# Substitutions in an antibody Fv against a clostridial YlxR domain

A glutamate stands out at this site on the YlxR domain-containing protein from Clostridia: it sits on a strand among methionines and basic residues, and both antibody chains reach toward it. Our evidence on binding is all computed, structures and outcomes alike, with nothing measured.

Target sequence: MSQKKSSDNFKKPMRRCIGCMESKPKDELVRIAYYEGDLTVDASGRAKGRGVYLCRNAECMELAQKKNALQRNFKTNFDKETINRIFEELRHVE

Starting Fv: VH: QVQLQESGPGLVKPSETLSLTCTVSGYSISDDEEYGWIRQPPGKGLEWIGSIIHVEFTGYNPSLKTRVTISVDTSKNQFSLKLSSVTAADTAVYYCARRGEVLDPDGKPTGVAFDIWGQGTMVTVSS VL: QSALTQPPSASGSPGQSVTISCTGTSSNIGRSYSISWYQQHPGKAPKLMIYEVSKRPSGVPDRFSGSKSGNTASLTVSGLQAEDEADYYCSSPASFLVRVFGGGTKLTVL

Here is the predicted structure of the unmutated complex.
Amino acid sequence: MSQKKSSDNFKKPMRRCIGCMESKPKDELVRIAYYEGDLTVDASGRAKGRGVYLCRNAECMELAQKKNALQRNFKTNFDKETINRIFEELRHVE
Amino acid sequence: QVQLQESGPGLVKPSETLSLTCTVSGYSISDDEEYGWIRQPPGKGLEWIGSIIHVEFTGYNPSLKTRVTISVDTSKNQFSLKLSSVTAADTAVYYCARRGEVLDPDGKPTGVAFDIWGQGTMVTVSS
Amino acid sequence: QSALTQPPSASGSPGQSVTISCTGTSSNIGRSYSISWYQQHPGKAPKLMIYEVSKRPSGVPDRFSGSKSGNTASLTVSGLQAEDEADYYCSSPASFLVRVFGGGTKLTVL
Repeated sequence: MSQKKSSDNFKKPMRRCIGCMESKPKDELVRIAYYEGDLTVDASGRAKGRGVYLCRNAECMELAQKKNALQRNFKTNFDKETINRIFEELRHVE
Repeated sequence: QVQLQESGPGLVKPSETLSLTCTVSGYSISDDEEYGWIRQPPGKGLEWIGSIIHVEFTGYNPSLKTRVTISVDTSKNQFSLKLSSVTAADTAVYYCARRGEVLDPDGKPTGVAFDIWGQGTMVTVSS
Repeated sequence: QSALTQPPSASGSPGQSVTISCTGTSSNIGRSYSISWYQQHPGKAPKLMIYEVSKRPSGVPDRFSGSKSGNTASLTVSGLQAEDEADYYCSSPASFLVRVFGGGTKLTVL
């Protein structure tokens, strides 16, 4: 959290992690975007489409994968290879 | 309407295993909801024991972790608590609760909290 | 391991306002928005009064409000009424699938 002298110490944009379901500041989460059939790990926050968010830790990633959180949130039956690729990508995000 | 009800023996002998069951009614146990156990010794505060999500992901209070097991029986729509090697210090009212999505007046999910609680069951550890 | 610190007691006269604090750390209260408050009357199960720092579930009067600043969450009960006499607990996530409650505050209406 960047602390500055201004009064900007109030509400930050908050999103819910699709793994653990906790609300956290958006900048502490990784966005996964879905657009025109493609899932993207969205490091910049600029990828087109609807986004869901996930904590940057292994426990939340494992939970989200096992509970099919991406499929549930996007209401789409992604193939296993696509899901595995996304979660492997997520595990290497800093 | 979702309801939770604790059941189990009210008296447990020292060194034995305390075993409680929470029956969920009005809805099937949800993969996306957290189900937890919270206890309250007489005259004292609430103590979170542990929770389970998606039948297999558990979190436990570090002070109790070595003695606690929480599990789900989806065929009975129940989740359970086992606390081993009990002592008099484990005498308390035991609550089961759901930590779920809370809806705003428009029916939209806007956060999570322990929104549904059982009535509580008193468990006394005594010879 | 973090604990949430609440004053053991608070009091006010009917019609007044009382604020109950809940102080944690940067790793629980400071980083979480999933902060909730529970009211418990003697012999009863806790009841959710505030969630997501400041939101009220349906059926909770608007004289109950919540806020957070830094590592401290606060519950304010305005327009105190006799039925507000109860124990109040805060709660926060602490780490993955780990939850903590505050020690509780006994609110007395004088």

HC and LC mark the binder's heavy and light chains, each numbered sequentially rather than by an antibody scheme. That glutamate is target E22, and the site also includes a helical face spanning target E59 to R72. Each step is compared with the reference, meaning the best design so far.

## Step 1: HC D32E + HC I53T + HC R99P + LC F96G

This combination is predicted to be highly unfavorable for binding. In the starting design, HC D32 and HC R99 form salt bridges with target R72 and E22, respectively. HC I53 rests against target L63, and LC F96 covers target E59, C60 and L63. The variant cannot be placed reliably, and no single substitution can take the blame.

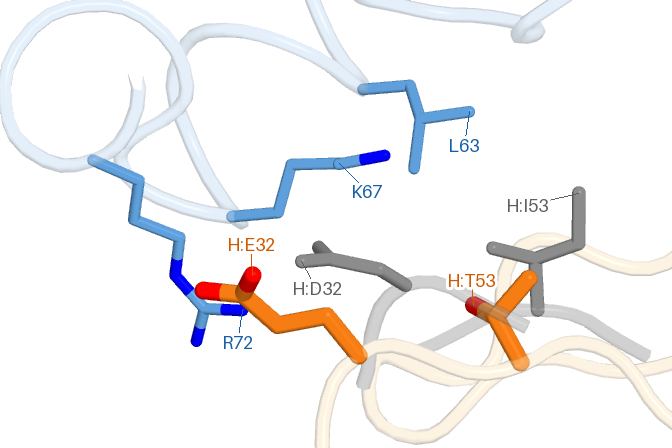
HC D32E and HC I53T laid onto the earlier pose near target L63, K67 and R72, with old side chains gray, new ones orange and target residues blue. Throughout, dashed lines are the polar contacts of just the one model drawn; the text follows the consensus of the predictions, so the two can differ.

## Step 2: LC P93K

The LC P93K form is predicted to grip the target more tightly, and becomes the reference. The CDR-L3 proline lies against target E22, whereas the lysine only grazes it. The pose shifts, and LC S34 loses its hydrogen bond to the backbone of target S23. A positive charge near E22 may help, but the contacts don't explain the gain.

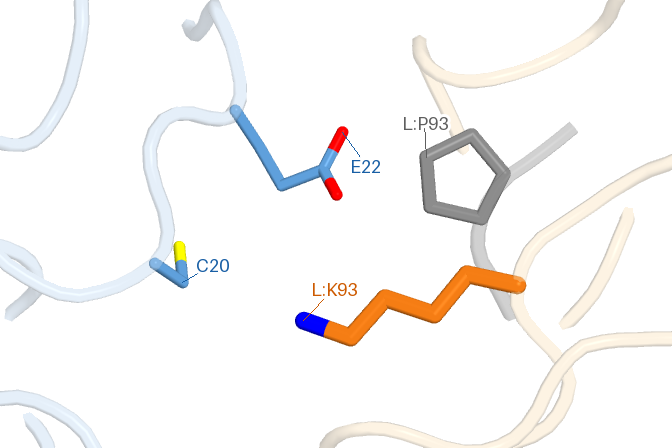
LC P93K with target C20 and E22.

## Step 3: LC F96H

It would seem that LC F96H leaves predicted affinity far lower. The CDR-L3 phenylalanine sits against target E59, C60 and L63, while histidine yields no dependable pose. Its smaller, more polar ring is probably a poor match for the cysteine and leucine.

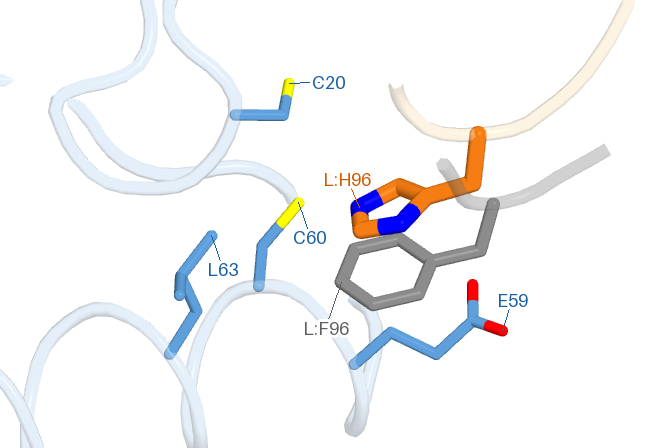
LC F96H with target C20, E59, C60 and L63.

## Step 4: HC A113T + LC S34V + LC I35Y + LC K93R

The model suggests that this set leaves affinity lower than before. LC R93 gains a salt bridge to target E22, though close to the like charge of target K24. LC V34 replaces serine's hydrogen bond to E22 with simple packing, and HC R99 loses its bridge there. HC 113 and LC 35 make no lasting target contact before or after. Lost polar contacts may outweigh the new one, but the substitutions aren't separated.

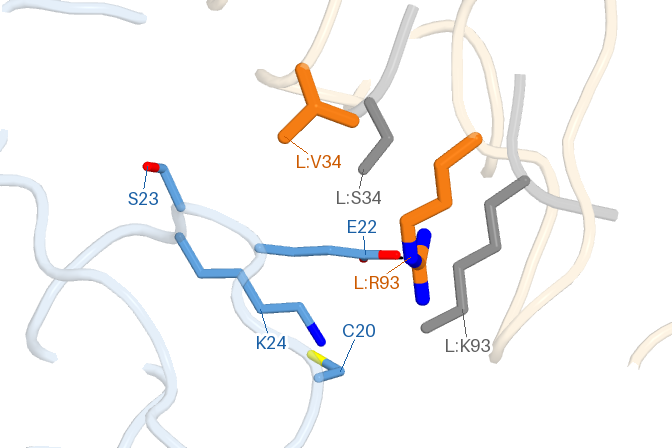
LC K93R and LC S34V with target C20, E22, S23 and K24.

## Step 5: LC F96E

The computed affinity with LC F96E trails far behind the reference. The ring's contacts with target E59, C60 and L63 give way to an uncertain pose. Glutamate likely suffers both from removing a hydrophobic surface and from bringing negative charge toward E59.

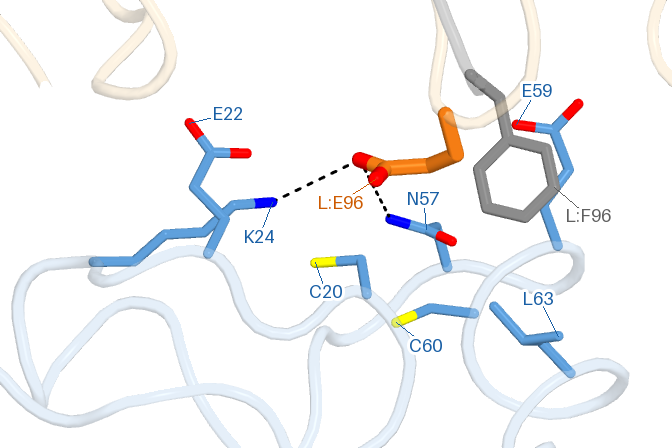
LC F96E with target C20, E22, K24, N57, E59, C60 and L63.

## Step 6: HC D32N + HC F57M + LC Y33W + LC F96D

The predicted effect here is strongly unfavorable for binding. In the reference, HC D32 pairs with target R72, HC F57 leans on target L63 and K66, LC Y33 lies over target M14 and P25, and LC F96 fills its usual patch. No trustworthy pose emerges for the variant. Given step 5, an acid at LC 96 could be enough, so we learn little about the other substitutions.

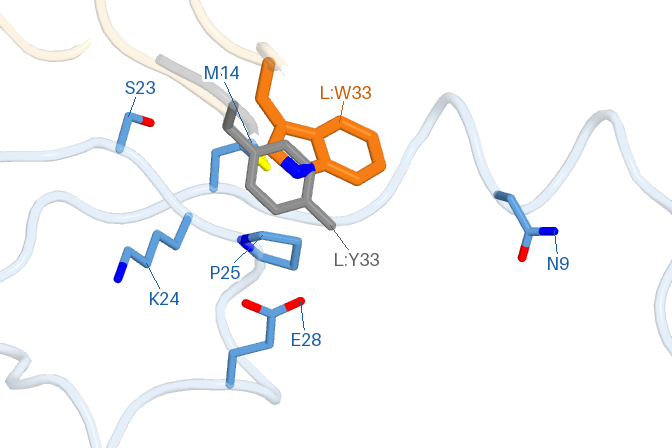
LC Y33W with target N9, M14, S23, K24, P25 and E28.

## Step 7: LC F96P

The LC F96P form is expected to hold the target much less tightly. Again, the model cannot settle on a pose. Proline is nonpolar, but it presumably lacks the reach to cover target E59, C60 and L63, and it may reshape the loop.

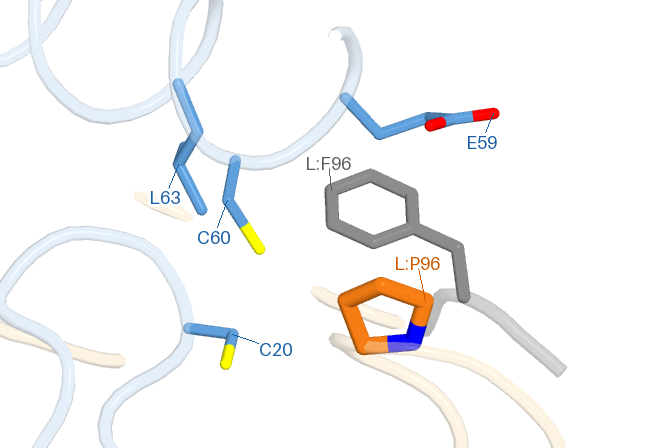
LC F96P with target C20, E59, C60 and L63.

## Step 8: HC D31P

HC D31P appears to raise predicted affinity and is carried forward. This CDR-H1 aspartate pairs with target R72 in the starting design, but has no stable contact in the current reference. Proline nestles against target K67 and R72. Lysine and arginine have long nonpolar stems that can suit such a ring, and proline may also steady the loop.

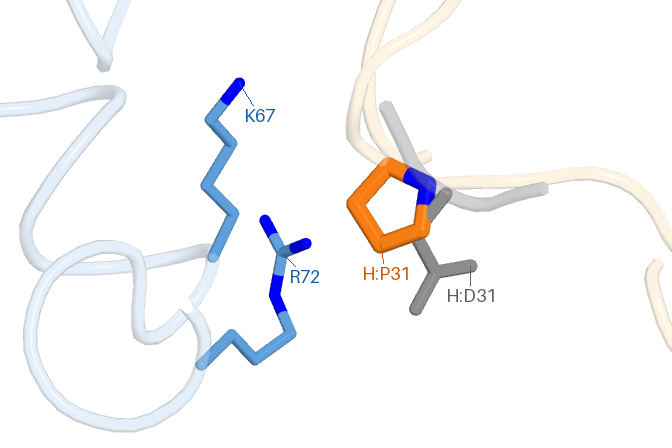
HC D31P with target K67 and R72.

## Step 9: HC E101R

The model suggests that HC E101R leaves affinity about where it was, so the reference stands. The CDR-H3 glutamate forms a salt bridge with target R16, while arginine makes no consistent contact. That particular bridge apparently contributes little overall.

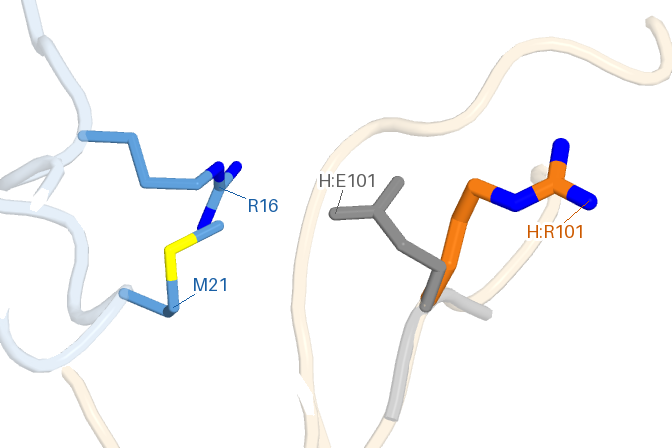
HC E101R with target R16 and M21.

## Step 10: HC S30D + HC E101R + HC T110D + HC V112T

The predicted affinity of this combination exceeds that of the reference, and all four substitutions are kept. HC D110 forms a salt bridge with target R16, which threonine only brushed. LC E52 now pairs with R16 too, although HC R101 trades the old glutamate bridge for a nearby like charge.

At target E22, LC K93 gains a bridge as HC R99 loses one. HC T112 has less contact with target M21 than valine did, and HC 30 remains without steady contact. Better charge pairing is a plausible explanation, but only HC E101R has been tried alone, and it was neutral.

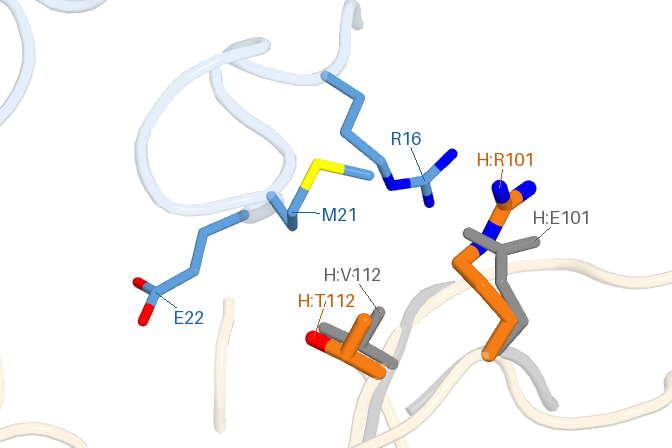
HC E101R and HC V112T with target R16, M21 and E22.

## Step 11: LC E52Y

LC E52Y is computed to be unfavorable for binding. The CDR-L2 glutamate bridges to target R16 and hydrogen-bonds to target S23. Tyrosine lies against S23 and bonds to its backbone, but cannot supply the charge. HC D110 also loses its bridge to R16, and HC R99 replaces LC K93 at target E22. The acid may help hold this whole network in place.

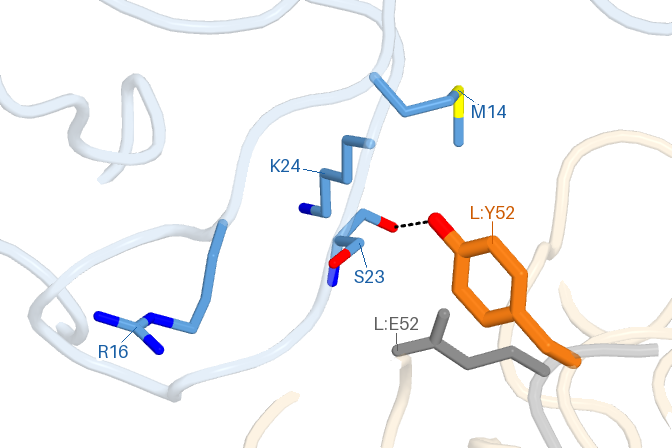
LC E52Y with target M14, R16, S23 and K24.

## Step 12: LC Y33R

The LC Y33R form has a weaker predicted grip on the target. Arginine still contacts target M14 and P25 from CDR-L1, but the hydrogen bond between LC E52 and target S23 disappears. A flexible, charged side chain probably suits this nonpolar pair less well than a ring.

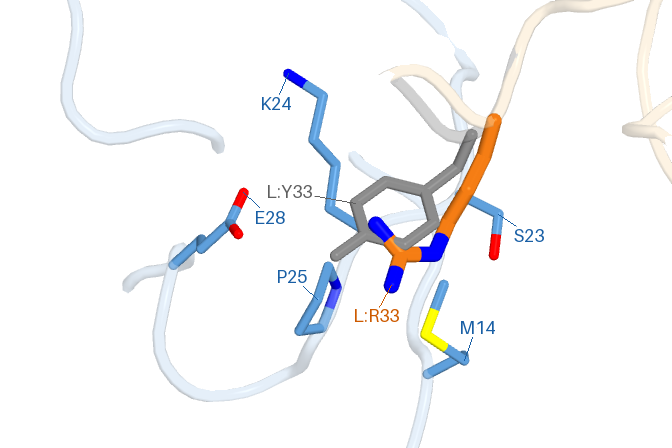
LC Y33R with target M14, S23, K24, P25 and E28.

## Step 13: LC Y33F

It would seem that LC Y33F leaves modelled affinity essentially unchanged, and the reference keeps its tyrosine. Phenylalanine preserves the contacts with target M14 and P25. Together with step 12, this suggests that the ring matters and the hydroxyl is dispensable.

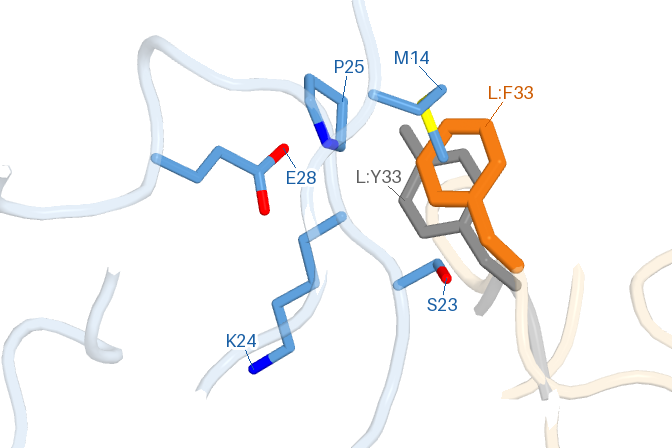
LC Y33F with target M14, S23, K24, P25 and E28.

## Step 14: HC D32E

The model suggests that HC D32E lowers affinity. By now, this CDR-H1 aspartate touches target M21 and bridges to target K67 and R72. Glutamate keeps the bridges and lies along R72, but leaves M21. HC P31 also loses contact with K67, and LC E52 its hydrogen bond to target S23. The extra methylene seems to disturb the fit despite the conserved charge.

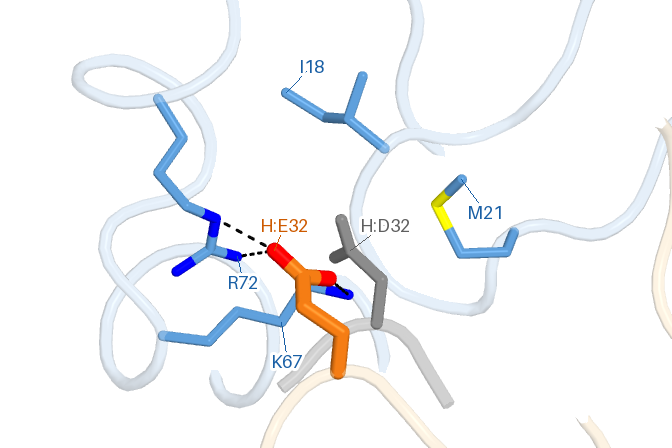
HC D32E with target I18, M21, K67 and R72.

## Step 15: HC D32K

The affinity predicted for HC D32K falls far short of the reference. Lysine keeps the contact with target M21 but loses the bridges to target K67 and R72, which probably repel it. The pose shifts, parting HC P31 from K67 and HC H54 from target K66. HC R99 regains its bridge to target E22, but the like-charged HC E34 also moves close to that residue.

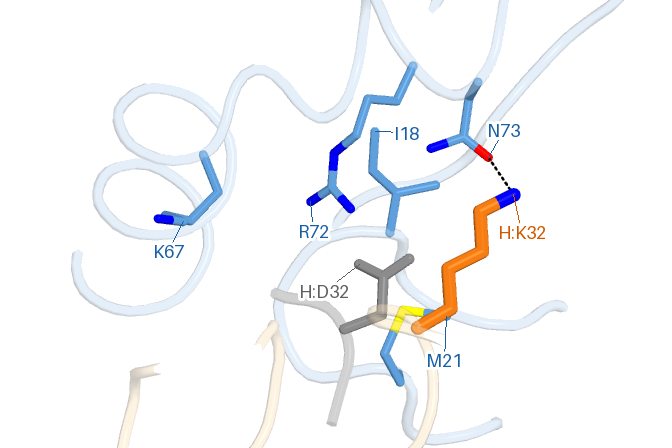
HC D32K with target I18, M21, K67, R72 and N73.

## Step 16: HC F57Y + HC D110Y + LC S34Q + LC R99K

This set is predicted to be very unfavorable for binding. HC Y57 keeps phenylalanine's contacts with target E62, L63 and K66. HC Y110 merely skims target R16 and S23, and both its former bridge to R16 and that of LC E52 vanish. LC K99 loses arginine's bridge to target E22, while LC Q34 swaps a hydrogen bond with E22 for packing and a bond to the S23 backbone.

Elsewhere, HC T112 meets target M21 and LC Y33 bonds to target E28, but HC P31 leaves target K67. The lost charge pairs are the likeliest cause, though no substitution is isolated.

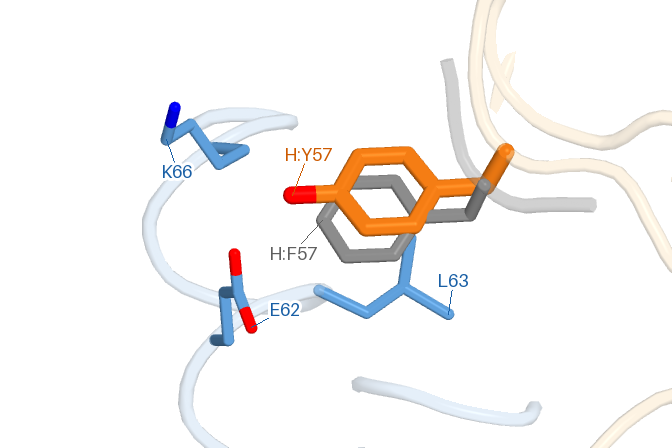
HC F57Y with target E62, L63 and K66.

## What the predictions favor

The best design comes from step 10 and is predicted to bind far better than the start, with a confidently modelled interface. It carries HC S30D + HC D31P + HC E101R + HC T110D + HC V112T + LC P93K.

Final Fv: VH: QVQLQESGPGLVKPSETLSLTCTVSGYSIDPDEEYGWIRQPPGKGLEWIGSIIHVEFTGYNPSLKTRVTISVDTSKNQFSLKLSSVTAADTAVYYCARRGRVLDPDGKPDGTAFDIWGQGTMVTVSS VL: QSALTQPPSASGSPGQSVTISCTGTSSNIGRSYSISWYQQHPGKAPKLMIYEVSKRPSGVPDRFSGSKSGNTASLTVSGLQAEDEADYYCSSKASFLVRVFGGGTKLTVL

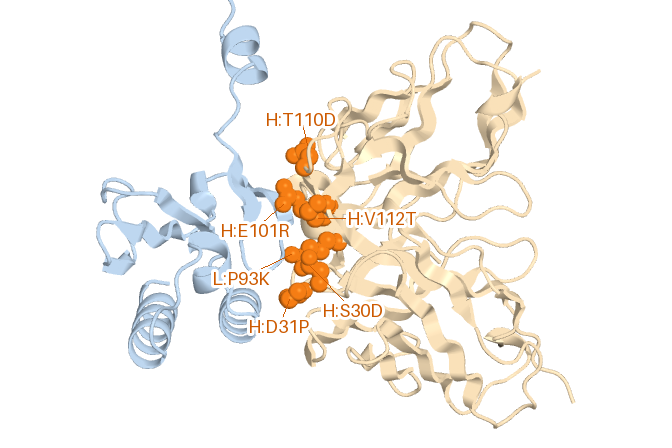
The whole final complex, with the target pale blue, the binder pale orange and side chains that differ from the start as orange spheres.

On the helical face, the predictions favor phenylalanine at LC 96 against target E59, C60 and L63, and proline at HC 31 with aspartate at HC 32 against target K67 and R72. HC I53, H54, E56 and F57 complete this face around target L63 and K66, though none is varied alone.

Along the strands, they favor an aromatic ring at LC 33 over target M14 and P25, and acids at LC 52 and probably HC 110 for target R16. Target E22 is met by LC K93, LC R99 and a hydrogen bond from LC S34, with direct support only for the lysine.

The predictions argue against polar residues or proline at LC 96, a longer or positive side chain at HC 32, arginine at LC 33, and giving up the acid at LC 52.